# Substitutions in an antibody Fv modelled against a Cro/C1-type DNA-binding protein

The starting design was an antibody Fv that sat across a largely helical surface of its target, a Cro/C1-type helix-turn-helix DNA-binding protein from Flavobacteriales, possibly a single domain of it. All structures and effects on binding were computed, not measured.

Target sequence: MSVFGFESEFFIRISNLFVSMTEANRKIVEFIRDEWVVPLNNNSKFAVDHNIDEKTVRRIRDDETYQIALLTIMRICHGKNITLANFFKMVGI

Starting design: VH: QVQLQQSAAELARPGASVKMSCKASGYTFTNYLMHWIKQRPGQGLEWIGYIDPETGDTEYNQKFRDKTTLTADKSSSTAYMQLSSLTSEDSAVYYCARSFQELPYINYWGQGTLVTVSA VL: QAVVTQESALTTSPGETVTLTCRSSTGAVTDDNYANWVQEKPDHLFTGLIGGTNYRMPGVPARFSGSLIGDKAALTITGAQTEDEAIYFCALWYSNHFVFGGGTKLTVL

Computed backbone of the complex, before any changes:
Amino acid sequence: MSVFGFESEFFIRISNLFVSMTEANRKIVEFIRDEWVVPLNNNSKFAVDHNIDEKTVRRIRDDETYQIALLTIMRICHGKNITLANFFKMVGI
Amino acid sequence: QVQLQQSAAELARPGASVKMSCKASGYTFTNYLMHWIKQRPGQGLEWIGYIDPETGDTEYNQKFRDKTTLTADKSSSTAYMQLSSLTSEDSAVYYCARSFQELPYINYWGQGTLVTVSA
Amino acid sequence: QAVVTQESALTTSPGETVTLTCRSSTGAVTDDNYANWVQEKPDHLFTGLIGGTNYRMPGVPARFSGSLIGDKAALTITGAQTEDEAIYFCALWYSNHFVFGGGTKLTVL
């Protein structure tokens, strides 16, 4: 295997991992949007109840490229009084 | 805003087959399981099975495994249930219901499809 | 084959607290049975209330709560209202399939 072959496969593997992490993050955002944000239909109240910015709630709802930070997930789970482990099972990851 | 819209009532003869639909809207269809439940008049509820629309994977109640086929079409966000070799015991209302993928929490139900099997 | 048993009927009054129970023929109900509670109102209108013993679905009034009491799953309505008159089913998960109870008809007078 040539040096060029190794470097190309390495970049492909890293790119596939990044895409997979991005897809998992989107599944998390879609779950929060579809299960909690949309049914409540009140971005300001959701933000207050979960100790996050209303701008973040709007991104969850409206921004199809938004990637959510772990701290934001933890704050939402805290406000819902559910464990992070149980939350990931709800999402299916 | 989540809606599960089921197809119209079916009238069928013994030995025939029927295929009913459940069209989902207001959420990402492939992120949830779709269950099917039978209700006969004066009887309780019987769980038929589920399908994972993302993978096509199914699980069936043993009682219904030879009776039913569950399918899903990602492009139309529609789940289907086919009942074969109909008998009078198949006369019932059939519901679709959505659950989480890894935890069996059911939260939204369709309005039901009435199937009547008569000679 | 598991059998899931519920009270056939219960009567309560507005403002009272009422508890519906759900028993398994196989033994004590645990969190591994992921007890679900579903409300049926007239004309086959089904609404999921509780999943996984105690998770209240979005939009379900706070007066509905789920728990394990002794060997049974329980649905408690704290301060019942006239619109809570309905049939309530529990469903228990057994590794890979659900079994439904026979339903409890709740009358609110």
């Amino acid at each position: 295997m040539s040096v060029f072959g190794f470097e190309s496969e390495f970049f492909i593997r890293i790119s596939n991992l990044f895409v997979s992490m991005t897809e998992a993050n989107r599944k998390i955002v879609e779950f929060i949007r579809d299960e909690w944000v949309v049914p409540l239909n009140n971005n300001s109240k959701f933000a207050v109840d979960h100790n996050i910015d209303e701008k973040t709630v709007r991104r969850i709802r409206d921004d199809e490229t938004y990637q959510i930070a772990l701290l934001t997930i933890m704050r939402i789970c805290h406000g819902k009084n559910i464990t992070l482990a149980n939350f990931f099972k709800m999402v299916g990851i | 805003q989540v809606q599960l819209q089921q197809s119209a009532a079916e009238l069928a003869r013994p030995g025939a087959s029927v295929k009913m639909s459940c069209k989902a809207s207001g959420y990402t269809f492939t992120n949830y399981l779709m269950h099917w439940i039978k209700q006969r008049p004066g009887q309780g509820l019987e769980w038929i099975g589920y399908i994972d629309p993302e993978t096509g994977d199914t699980e069936y109640n043993q009682k219904f495994r030879d009776k039913t086929t569950l399918t899903a079409d990602k492009s139309s966000s529609t789940a289907y249930m086919q009942l074969s070799s109909l008998t009078s015991e198949d006369s019932a209302v059939y519901y679709c219901a959505r659950s989480f993928q890894e935890l069996p929490y059911i939260n939204y139900w369709g309005q039901g499809t009435l199937v009547t099997v008569s000679a | 084959q598991a059998v899931v048993t519920q009270e056939s009927a219960l009567t309560t009054s507005p403002g009272e607290t009422v508890t519906l129970t759900c028993r398994s023929s196989t033994g004590a109900v645990t969190d591994d049975n992921y007890a679900n509670w579903v409300q049926e109102k007239p004309d086959h209108l089904f609404t999921g209330l509780i999943g996984g013993t105690n998770y209240r679905m979005p939009g379900v009034p706070a007066r509905f709560s789920g728990s394990l009491i002794g060997d049974k799953a329980a649905l408690t309505i704290t301060g019942a209202q006239t619109e809570d008159e309905a049939i309530y089913f529990c469903a228990l998960w057994y590794s890979n399939h659900f079994v439904f109870g026979g339903g409890t008809k709740l009358t609110v007078l």

The prefixes H: and L: mark the binder's heavy and light chains, each numbered sequentially. In CDR-H1, H:Tyr27, H:Thr28 and H:Asn31 met target Lys27, Glu30, Arg33 and Asp34. CDR-H3 reached from target Lys27 across Phe31 and Glu35 to the region around Met90, with H:Arg98 forming a salt bridge to Glu35. CDR-L2 contacted target Glu35, Trp36 and Met90. Each round tested one substitution on the template, the best design up to that point.

1. H:Q101D greatly reduced predicted binding. H:Gln101 in CDR-H3 had hydrogen-bonded to target Lys27, and the variant could not be docked with confidence. Although aspartate can pair with lysine, its shorter reach or added charge may have suited this site poorly.

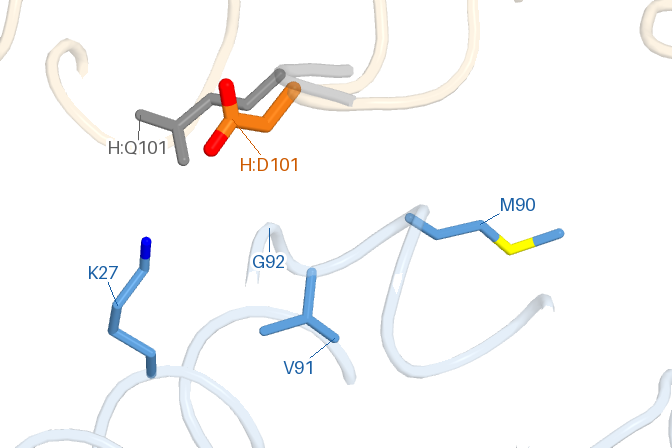
H:Q101D is shown with target Lys27, Met90, Val91 and Gly92, with the old side chain in gray, the new one in orange and target residues in blue. Dashes in these pictures mark polar contacts in a single prediction; the text counts only contacts that most of the models share.

2. L:Y55R was predicted to be strongly deleterious. L:Tyr55 in CDR-L2 had hydrogen-bonded to target Trp36 and rested against Met90. Arginine yielded no reliable pose, perhaps because a flexible, charged side chain could not replace the ring on this partly nonpolar surface.

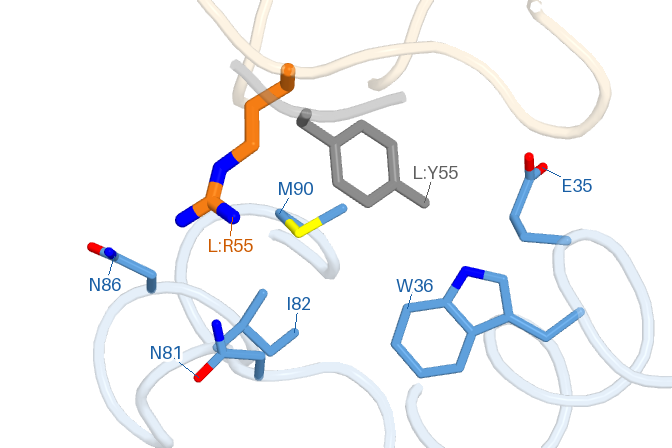
L:Y55R is shown with target Glu35, Trp36, Ile82 and Met90.

3. H:Y108S left predicted binding essentially unchanged. H:Tyr108 in CDR-H3 had only grazed target Pro39, and serine made no persistent contact, suggesting that the ring contributed little. H:Thr28 gained a hydrogen bond to target Glu30, but the substitution was not kept.

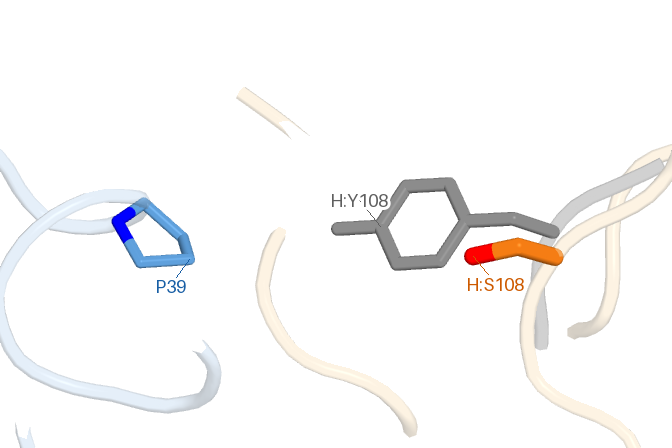
H:Y108S is shown with target Pro39.

4. L:D31T improved predicted binding and entered the template. Neither aspartate nor threonine at this CDR-L1 position touched the target consistently. H:Thr28 gained packing and a hydrogen bond with target Glu30, but that bond had also appeared in the neutral third round, so the contacts did not clearly explain the gain.

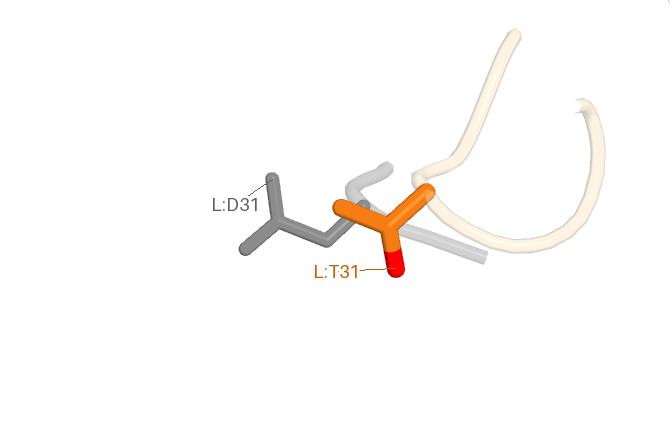
L:D31T is shown with no target residue close enough to be drawn.

5. The H:N107W variant was predicted to bind far worse. H:Asn107 in CDR-H3 had been in marginal contact with target Glu35, and tryptophan left the placement of the Fv uncertain. The bulky indole may have crowded the area around that carboxylate.

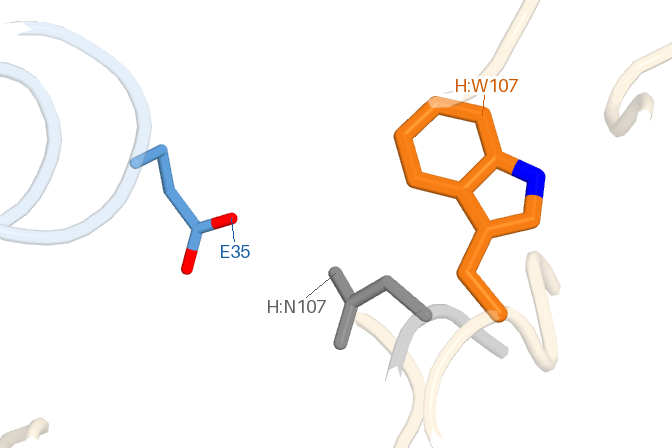
H:N107W is shown with target Glu35.

6. With H:F100Q, predicted binding fell sharply. H:Phe100 in CDR-H3 had packed against target Phe31, Glu35 and Met90, bridging two stretches of the target chain. No dependable complex emerged with glutamine, whose polar amide was probably a poor replacement for an aromatic ring between nonpolar side chains.

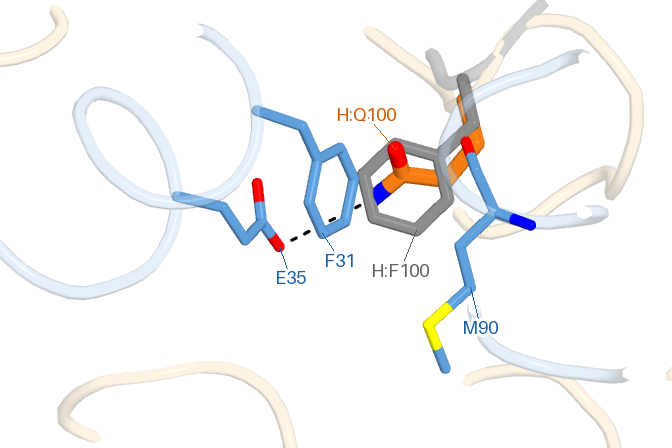
H:F100Q is shown with target Phe31, Glu35 and Met90.

7. H:E102G was predicted to be strongly beneficial and was carried forward. H:Glu102 in CDR-H3 had lain against target Gly92, whereas glycine lightly brushed target Lys89 through Gly92. The H:Thr28 hydrogen bond to target Glu30 and the H:Asn31 packing on target Lys27 were lost. Removing the side chain may have let the loop settle more comfortably against the target backbone.

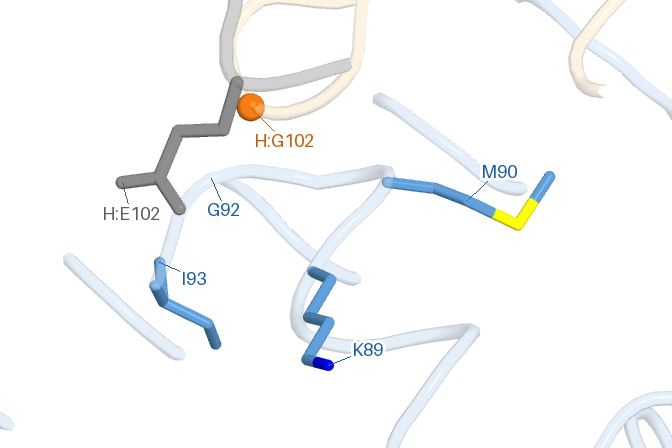
H:E102G is shown with target Lys89, Met90, Gly92 and Ile93.

8. L:Y55R, applied to the updated template, again reduced predicted binding severely. Here L:Tyr55 had hydrogen-bonded to target Glu35 and Trp36 and packed against Ile82 and Met90. Arginine once more gave no trustworthy pose, so the nearby negative charge apparently could not compensate for losing tyrosine.

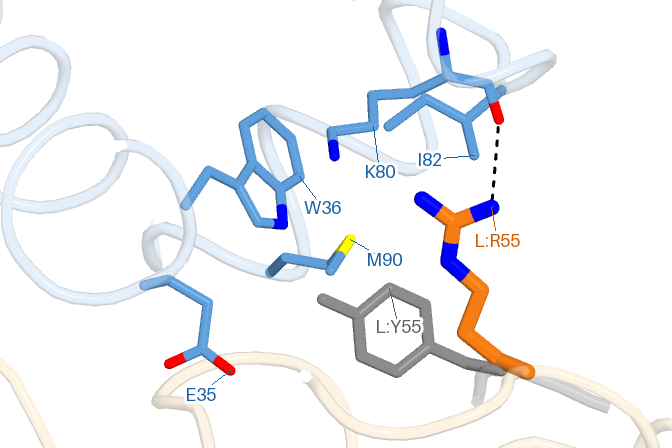
L:Y55R is shown with target Glu35, Trp36, Lys80, Ile82 and Met90.

9. H:Y27Q was predicted to be deleterious. The ring of H:Tyr27 in CDR-H1 had rested on target Asp34, which glutamine scarcely reached. The broad aromatic surface probably supported this edge of the interface better than a flexible amide.

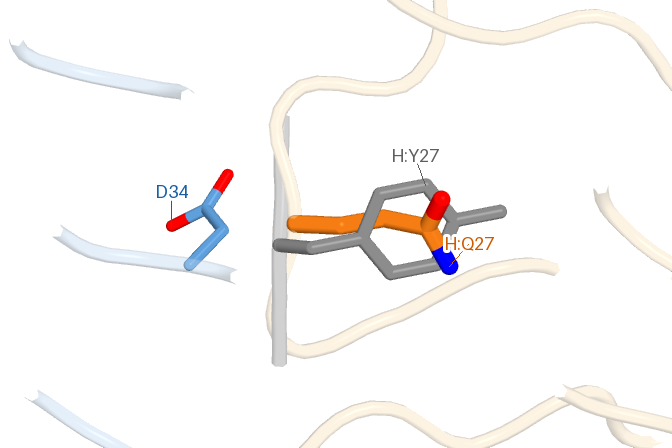
H:Y27Q is shown with target Asp34.

10. The L:Y55F variant was predicted to bind much worse. Phenylalanine stayed against target Met90 but lost the hydrogen bonds to Glu35 and Trp36 and the packing on Ile82. Since only the hydroxyl had been removed, that group appeared essential. With the arginine results, this suggested a need for both a ring and a precisely placed polar tip.

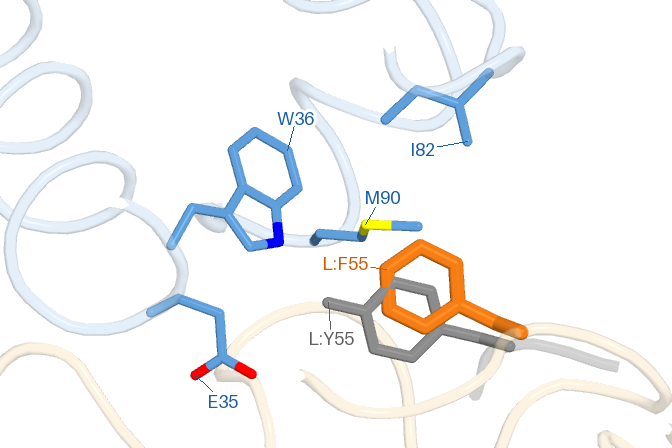
L:Y55F is shown with target Glu35, Trp36, Ile82 and Met90.

11. H:G102L caused a large drop in predicted binding. Where glycine had made only light contact, leucine packed on target Lys89 and Gly92 and formed a main-chain hydrogen bond with Lys89. CDR-H1 also gained contacts with target Lys27, Phe31 and Asp34. However, H:Glu54 lost its salt bridge to target Lys27, and H:Asn107 and L:Tyr55 lost their hydrogen bonds to target Glu35. Both leucine and glutamate thus trailed glycine, suggesting that bulk here shifted the Fv from its preferred position.

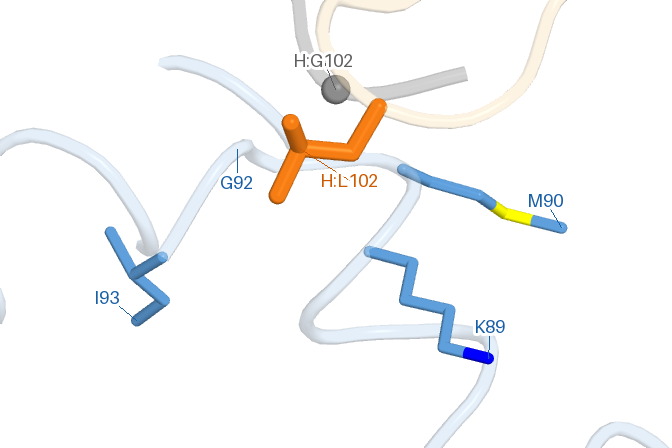
H:G102L is shown with target Lys89, Met90, Gly92 and Ile93.

12. Predicted binding improved with H:Y32R, which joined the template. H:Tyr32 in CDR-H1 had only skimmed target Phe31, Asp34 and Glu35. Arginine packed against Phe31 and formed a salt bridge with Glu35, its long, positively charged side chain plausibly suiting an aromatic ring beside an acid. H:Thr28 also regained its hydrogen bond to target Glu30, and H:Gly102 formed a main-chain hydrogen bond with target Met90.

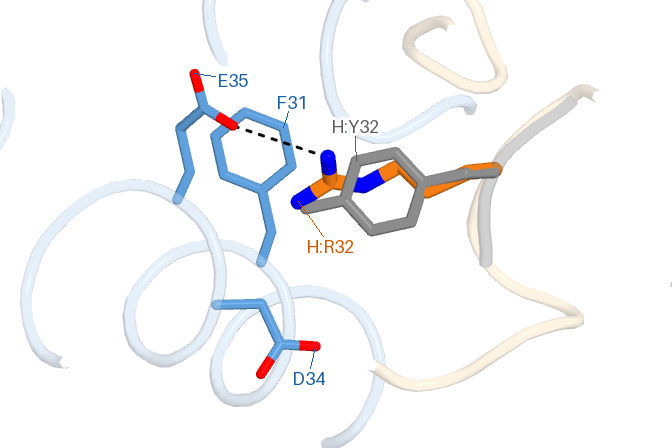
H:Y32R is shown with target Phe31, Asp34 and Glu35.

13. H:N107F reduced predicted binding. In this template H:Asn107 had hydrogen-bonded to target Glu35, whereas phenylalanine made no lasting contact. H:Arg32 gained packing on Glu35, but L:Tyr55 and L:Pro58 lost their interactions with it, and L:Tyr55 also lost its packing on target Ile82. As with tryptophan, an aromatic side chain seemed to disturb the arrangement around Glu35.

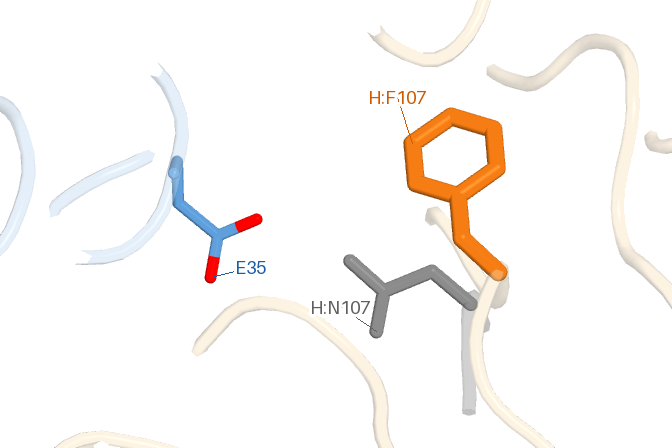
H:N107F is shown with target Glu35.

14. H:N31K was predicted to be highly deleterious. The hydrogen bond from H:Asn31 in CDR-H1 to target Glu30 became a salt bridge, and CDR-H3 gained contacts with target Asn86 and Lys89. Meanwhile, H:Thr28 lost its hold on target Glu30 and H:Tyr27 its packing on target Asp34. The longer lysine may have displaced its neighbours, costing more than the charge pair returned.

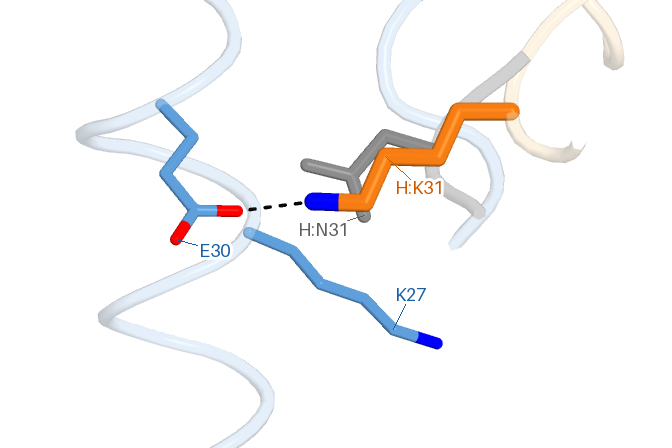
H:N31K is shown with target Lys27 and Glu30.

15. H:T28R was predicted to be neutral and was not kept. H:Thr28 in CDR-H1 had hydrogen-bonded to target Glu30 and Arg33. Arginine retained the packing on Glu30 and the backbone hydrogen bond to target Asp34. It formed a salt bridge with Glu30 but also approached the like charge of Arg33, and these effects may have cancelled.

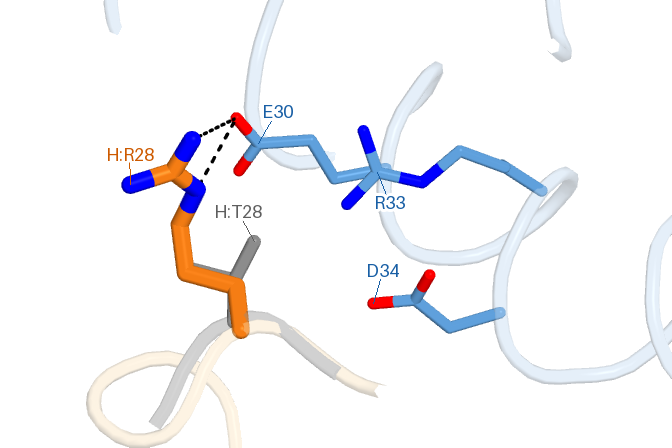
H:T28R is shown with target Glu30, Arg33 and Asp34.

The best design came from round 12 and combined L:D31T, H:E102G and H:Y32R. It was predicted to bind far better than the starting design, with a confidently modelled interface.

Final design: VH: QVQLQQSAAELARPGASVKMSCKASGYTFTNRLMHWIKQRPGQGLEWIGYIDPETGDTEYNQKFRDKTTLTADKSSSTAYMQLSSLTSEDSAVYYCARSFQGLPYINYWGQGTLVTVSA VL: QAVVTQESALTTSPGETVTLTCRSSTGAVTTDNYANWVQEKPDHLFTGLIGGTNYRMPGVPARFSGSLIGDKAALTITGAQTEDEAIYFCALWYSNHFVFGGGTKLTVL

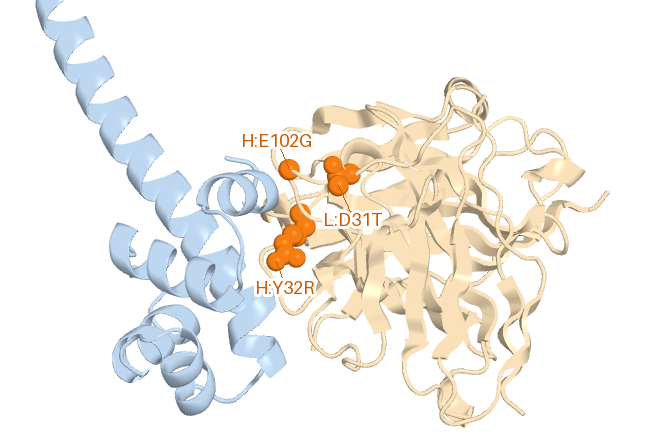
The whole final complex is shown with the target in pale blue, the binder in pale orange and the side chains that differ from the start as orange spheres.

Overall, the predictions favored a binder that surrounded target Glu35 with positive and polar groups while covering target Phe31 and Met90 with nonpolar surface. H:Arg32 and H:Arg98 supplied the charges, H:Asn107 a compact amide, and L:Tyr55 a ring and a hydroxyl that also reached target Trp36. Aromatic H:Phe100 bridged Phe31 and Met90, with H:Leu103 and H:Tyr105 adding cover on Met90. Glycine was preferred at H:102, next to the target backbone. Toward the edge, the predictions favored aromatic H:Tyr27 on target Asp34, the short amide of H:Asn31 at target Glu30, and H:Gln101 at target Lys27, which also paired with H:Glu54. H:28 accepted threonine or arginine, H:108 tolerated serine, and threonine was preferred at L:31 for unclear reasons.

The predictions disfavored bulk at H:102, aromatics at H:107, glutamine in place of the rings at H:27 or H:100, and either tested replacement of L:Tyr55. Opposite charges alone were not enough: aspartate at H:101 and lysine at H:31 both sharply reduced predicted binding, whereas arginine at H:32, which added a salt bridge while preserving the surrounding contacts, improved it.